Successive edits to a minibinder against a bacterial AAA family ATPase

The target was a bacterial AAA family ATPase, or possibly one domain of it.

Target sequence: MYQRHFAFTRLPFETLAETDELFESSARREAEARLGHLVELRGIGLLTGEVGSGKTTVCRRVAAQIHPGLHRVHYVSLTTGNVLDVYKEIAWELGLPIERSRATARQAIRSEISRLVTEAKQLPVLVIDEAHHLRNDVLEDLRLLTNFAMDAEQRLCLILVGLTELRRRLAMAMHESLSQRLVVRHHLTGLDRDEVDAYIKHRLRLSGCELPLFEAPAVEALFQSARGLPRQINRIAHYALSAAALQEAKTVNAEHLEQALEELRP

Starting minibinder sequence: QFRIDALGFSAEDKEILMRVLERKFGPAAARRRLSVPEALDKFARNANIKYLDQFAANPDDYTPEELRILRAFRDGVRAWRAAQ

The predicted pose of the binder on its target:
Amino acid sequence: MYQRHFAFTRLPFETLAETDELFESSARREAEARLGHLVELRGIGLLTGEVGSGKTTVCRRVAAQIHPGLHRVHYVSLTTGNVLDVYKEIAWELGLPIERSRATARQAIRSEISRLVTEAKQLPVLVIDEAHHLRNDVLEDLRLLTNFAMDAEQRLCLILVGLTELRRRLAMAMHESLSQRLVVRHHLTGLDRDEVDAYIKHRLRLSGCELPLFEAPAVEALFQSARGLPRQINRIAHYALSAAALQEAKTVNAEHLEQALEELRP
Amino acid sequence: QFRIDALGFSAEDKEILMRVLERKFGPAAARRRLSVPEALDKFARNANIKYLDQFAANPDDYTPEELRILRAFRDGVRAWRAAQ
């Protein structure tokens, strides 16, 4: 309905953006740089962020940026269960046959990691998304996957990706060995105040609108309510556009933003 | 990238192949919300060819039809990798 009212060529906050259409935020650029460096170091790293911060998108962009002839990226997001359950998921991503015990599964995974490096000349990069679901014993056993030649060699880049609580868990004494192995720790923040305005303009431009459709008080209200998180910005902006269109308004003002927030209140 | 559909398998053959591979590699398609062709494509891209060779070399584990299909898959993966 509001698409016709504002003459959008597509819905600006409902349509998924293509990779080349993504807004270039400072937070995303920094996270990509930190993960790129982690891959160069062949280390263990941690990427955290709130729901909707774009953690998986950062990982996808880094995977697209690193040289595919020199790296083999594997992505695991089925992270519930015991150590063997998670090793089965990793083994499947590596193309390995099923093993019946934790010890044999670990050895098969480690042997394949070594083969990729020594024979295929490819660094395995293992991205474990949803890592905040990993049990404590699984987190500790994942450290064992990275220990080669009495800890003298780096054959695997391990990227743990999850919600903020994962960072707090890894700071606990029980995870000291793993935590000391983290060479990169990064928290993906939302857009800052100026970036929210630029993000809105970017998404409107992709939909054929060059006008400053959102008034400054509405942009401020959106920043405060969404805390810079793009998914929340998209939700709130969508409902605000609907409210403005129902009132036949030419712009989105702070009252339309307030109405959108009332509509989204649980 | 590897495409199982380029190998000329029937839908029935793909189902048979998936069951054979899941017997050796564990369940794949439903757990990961992949169609059978998508799961087979991912298998081919990631598989260590030595395991496909090992499985195809042991005829006692398979019916003749299963073995034929497995060997055709292995040969297709090998050909694809040689072209990389």

All structures and judgements about binding here came from computational prediction, not measurement.

The first mutant, Arg45Glu, was less likely to bind, by the model, than its parent, the best design so far (here the starting one). In the binder's third helix, either side chain only grazed the target's Arg72. Elsewhere, new contacts formed, but the binder's Arg31 and Arg32 lost their salt bridges to the target's Glu89, suggesting an indirect cost.

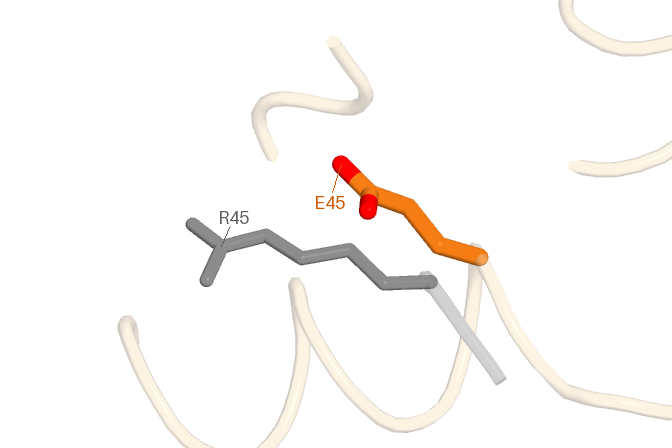
Arg45Glu, with no target residue near enough to draw; close-ups show old side chains in gray, new ones in orange and target residues in blue. Throughout, dashed lines are the polar contacts of just the one model drawn; the description keeps to bonds found in a majority of the models.

Arg45Trp/Tyr51Lys made predicted binding far less likely. Arg45 had been peripheral, whereas Tyr51, in the fourth helix, had rested against the target's Pro97. Lysine lacks the flat ring that suits a proline, but the mutant could not be placed reliably, and either edit may have been responsible.

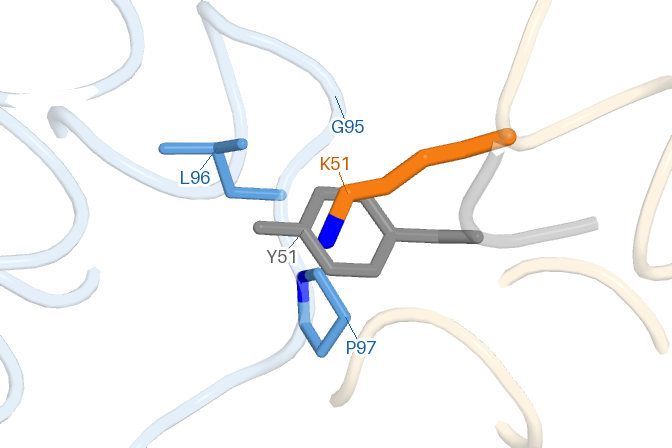
Tyr51Lys with the target's Gly95, Leu96 and Pro97.

For Arg31Lys/Asn46Gly, the model lowered the likelihood of binding. In the second helix, Lys31 preserved the salt bridge to the target's Glu89 and packed against Trp92 instead of Leu78 and Glu89. In the third, Asn46 had hydrogen-bonded to the backbone of the target's Glu93, whereas glycine only skimmed the surface. That lost bond was a plausible cause, though not an isolated one.

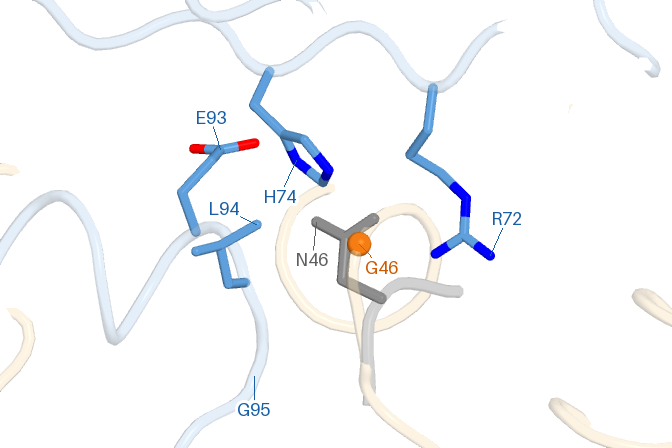
Asn46Gly with the target's Arg72, His74, Glu93, Leu94 and Gly95.

Arg32Gln/Phe43Pro was far less likely to bind, by the model. In the parent, both residues had leaned on the target's Trp92, and Arg32 had also paired with Glu89. Glutamine removed the charge and proline may have disrupted the third helix, but no dependable pose emerged to distinguish these explanations.

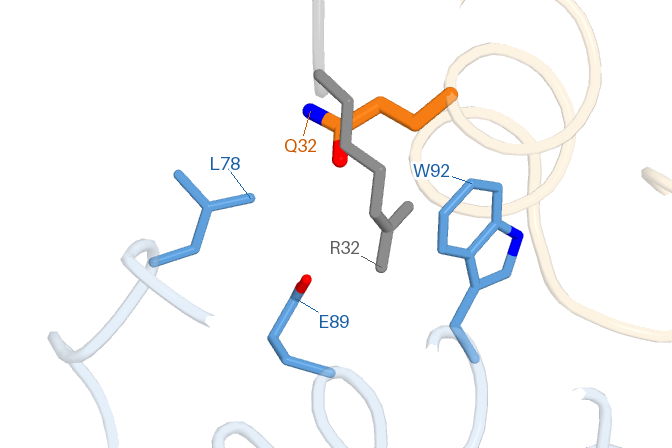
Arg32Gln, laid onto the parent's pose, with the target's Leu78, Glu89 and Trp92.

With Arg32Pro/Arg45Asn, the predicted chance of binding fell. Pro32 made no stable contact, giving up arginine's hold on the target's Glu89 and Trp92, while Asn45 remained marginal beside Arg72. The binder's Asn46 shifted its packing from Glu93 to His74. The contacts pointed toward position 32, although the edits were not tested separately.

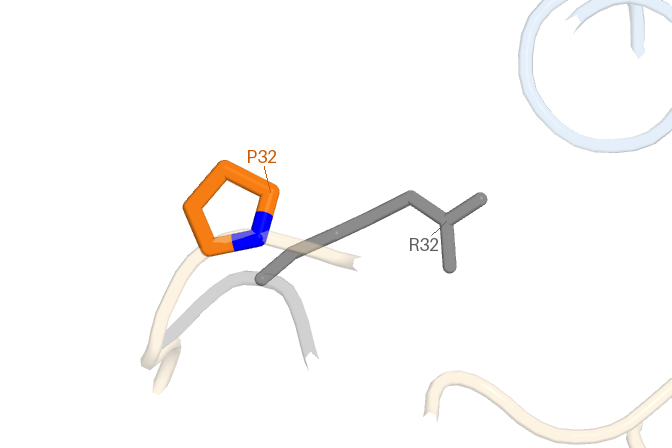
Arg32Pro, with the parent laid onto the new pose and no target residue near enough to draw.

Phe25Val left the binder less likely to bind in the model. Phe25, in the first helix, had covered Gly95, Leu96 and Pro97 in a target loop. The smaller valine presumably could not span that surface, though its placement was too uncertain to confirm this.

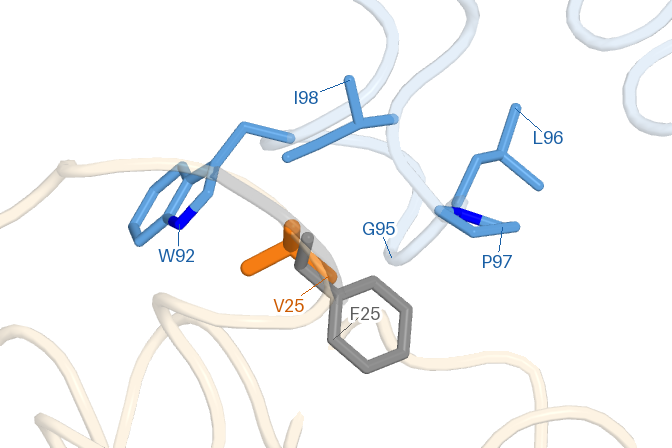
Phe25Val with the target's Trp92, Gly95, Leu96, Pro97 and Ile98.

Ala47Thr raised the predicted likelihood of binding and became the parent. Alanine, in a binder loop, had scarcely reached the target's Gly95; threonine packed against it and hydrogen-bonded to its backbone. Glycine leaves its backbone accessible, which probably suited a small polar partner. The binder's Asn46 also gained a backbone hydrogen bond to Arg72 while losing its packing on Glu93, and Asn48 lost its bond to Glu112.

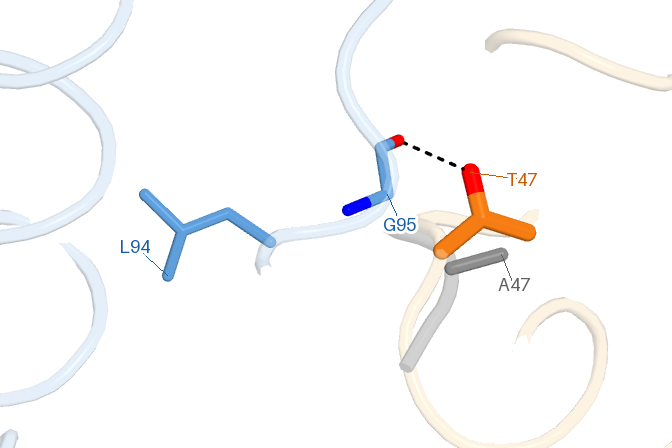
Ala47Thr with the target's Leu94 and Gly95.

The model judged Phe43His more likely to bind, and it too was carried forward. In this parent, Phe43 merely brushed the target's Gly95, whereas histidine packed against Trp92. The smaller, more polar ring may have fitted better beside the indole. Thr47 lost its contacts with Gly95 in this structure, so the contacts explained the gain only partly.

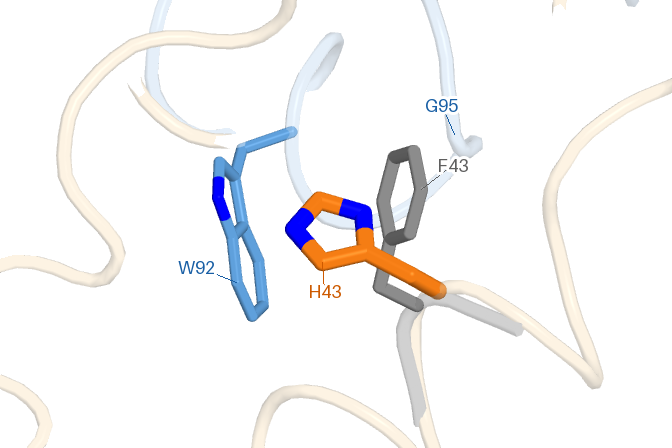
Phe43His with the target's Trp92 and Gly95.

Predicted binding became much less likely with Lys42Phe. From the third helix, lysine had lain against the target's Trp92 and formed a salt bridge with Glu93. The mutant had no trustworthy pose, but phenylalanine could not have supplied the charge, suggesting that hydrophobic bulk alone was insufficient here.

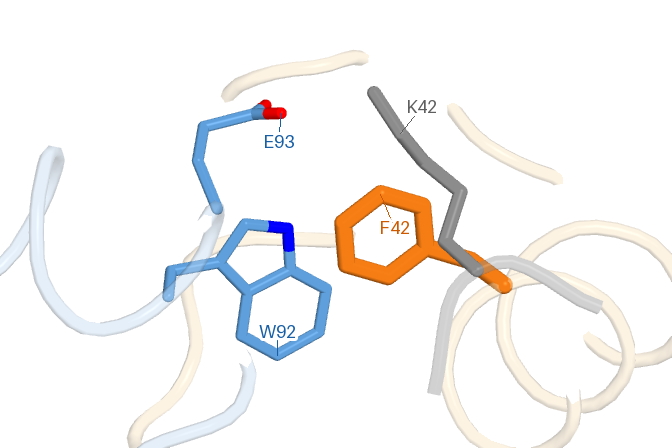
Lys42Phe with the target's Trp92 and Glu93.

Leu34Phe was far less likely to bind, according to the model. Leucine had reached the target's Trp92 from the loop after the binder's second helix. A larger, rigid ring may have crowded that fit, although the model could not settle on a complex.

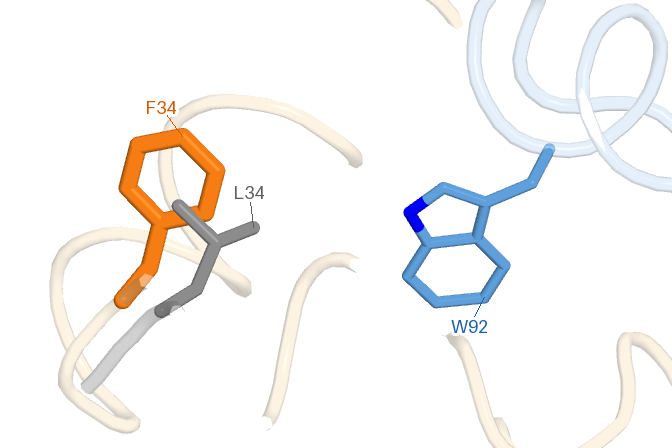
Leu34Phe with the target's Trp92.

Ala28Phe sharply reduced the modelled likelihood of binding. The alanine, in the second helix, had sat directly against the target's Trp92. The mutant's position was unresolved, but a site occupied by a methyl group probably lacked room for a phenyl ring.

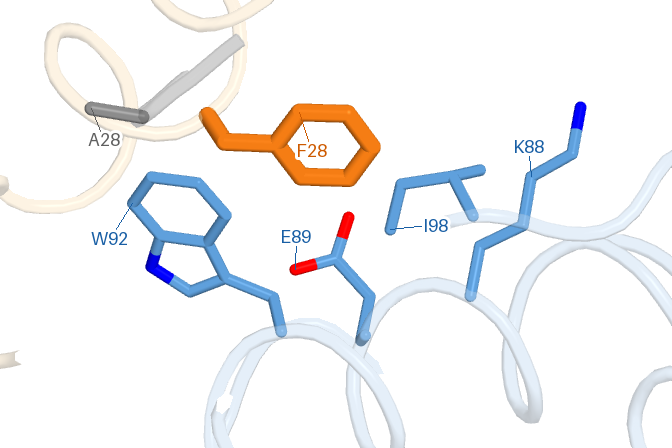
Ala28Phe with the target's Lys88, Glu89, Trp92 and Ile98.

By the model, Gly26Ile/His43Val was less likely to bind. Loop residue Gly26 had only grazed the target's Trp92 and Ile98. Isoleucine packed against Trp92, as did Val43, and the binder's Pro27 gained contacts too. However, Phe25 lost its packing on Gly95, Ala28 on Trp92 and Asn46 on His74, so the new contacts may have displaced more useful ones.

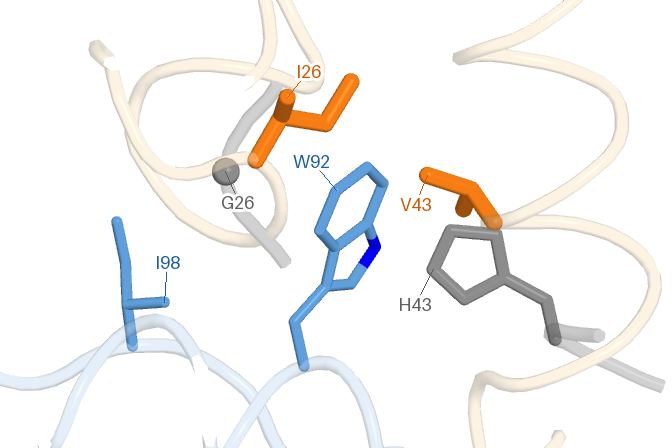
Gly26Ile/His43Val with the target's Trp92 and Ile98.

Phe25Arg/Arg32Met was about as likely to bind as the parent, by the model, and was not retained. Arg25 exchanged packing on the target's Gly95 to Pro97 loop for packing and a backbone hydrogen bond at Trp92. Met32 lost arginine's contacts with Glu89 and Trp92, and His43 moved from Trp92 to Gly95. New contacts from the binder's Ala29 to Glu89 and Ala30 to Trp92 may have helped compensate; neither original residue was indispensable in this combination.

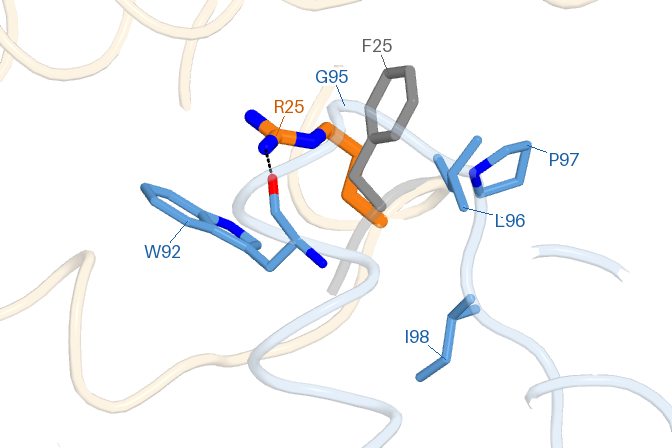
Phe25Arg with the target's Trp92, Gly95, Leu96, Pro97 and Ile98.

Binding was predicted to be more likely for Ala28Gly/Ala56Val, which became the parent. Gly28 largely withdrew from the target's Trp92, and the binder's Ala29 packed there instead. Arg31 gained packing on Glu89 and Arg32 a hydrogen bond to its backbone, while Asn46 lost its packing on His74. Removing the methyl group may have let the second helix settle closer. Position 56, in the fourth helix, made no lasting contact before or after, but an indirect contribution could not be excluded.

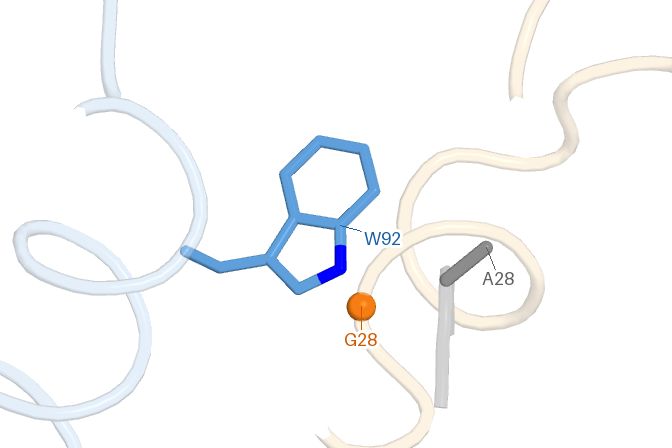
Ala28Gly with the target's Trp92.

Asn48Lys left the predicted likelihood of binding essentially unchanged and was not adopted. This loop asparagine had hardly met the target's Gly95 and Arg115. Lysine hydrogen-bonded to the Leu94 backbone and formed a salt bridge with Glu112, but also packed against the positively charged Arg115. Repulsion there, and the loss of packing between the binder's Arg31 and Glu89, may have cancelled the gains.

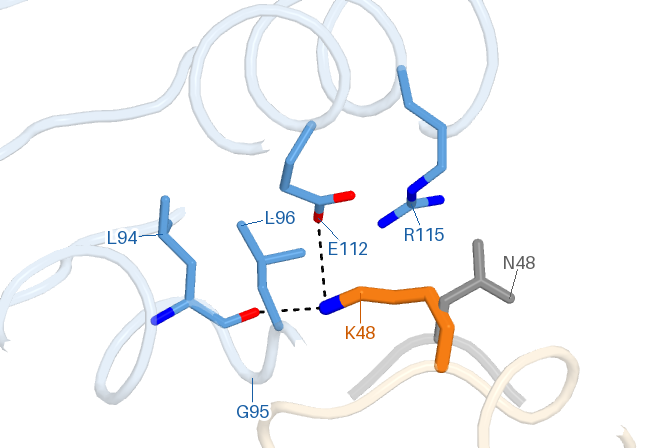
Asn48Lys with the target's Leu94, Gly95, Leu96, Glu112 and Arg115.

The model found Arg32Glu far less likely to bind. In this parent, Arg32 formed salt bridges with the target's Glu89 and Glu93 and lay against Leu78 and Trp92. Glutamate held no steady contact, probably because the acidic patch repelled it. The binder's Leu34 also came away from Trp92, and Thr47 from Gly95.

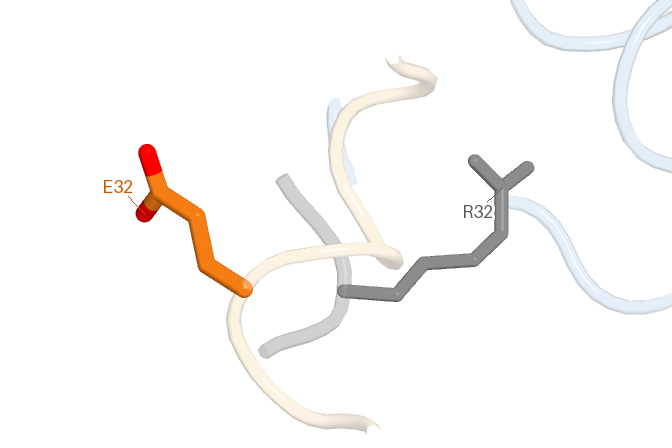
Arg32Glu, with the parent laid onto the new pose and no target residue near enough to draw.

The best design overall was therefore Ala28Gly/Phe43His/Ala47Thr/Ala56Val. By the model, it was far more likely to bind than the starting design, and its interface, in which Thr47 again engaged the target's Gly95, was predicted with confidence.

Final sequence: QFRIDALGFSAEDKEILMRVLERKFGPGAARRRLSVPEALDKHARNTNIKYLDQFVANPDDYTPEELRILRAFRDGVRAWRAAQ

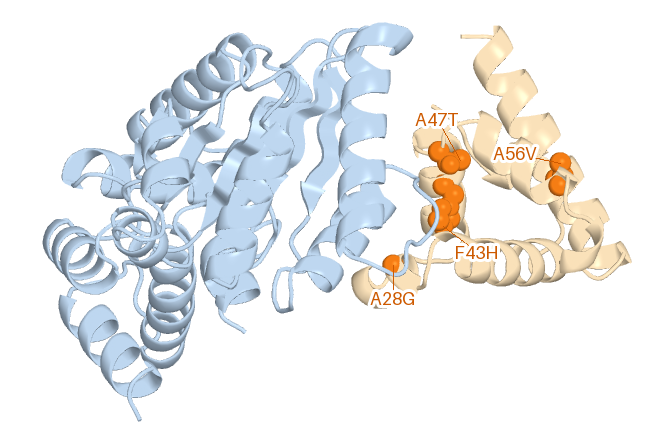
The final complex, with the target in pale blue, the binder in pale orange and side chains differing from the start as orange spheres.

The predictions favored a close fit around the target's Trp92, supplied by the binder's Ala29, Arg32, Leu34, Lys42 and His43, with little or no side chain at position 28. The target's neighbouring Glu89 and Glu93 called for long, positively charged side chains at binder positions 31, 32 and 42. Along the target's Gly95 to Ile98 loop, the favored design placed aromatic rings at 25, 51 and 55 against Pro97, a small polar threonine at 47 beside Gly95, and the Lys24 backbone against that of Ile98. Asparagine at 46 added hydrogen bonds to Arg72 and Glu93.

The predictions argued most strongly against phenylalanine at binder positions 28, 34 or 42 and negative charge at 32, and also against valine at 25 and glutamate at 45. Proline within the contacting helices appeared unfavorable, though it was only tried alongside other edits. Additional contacts brought no predicted benefit when they came with the loss of existing ones or placed a positive charge beside the target's Arg115.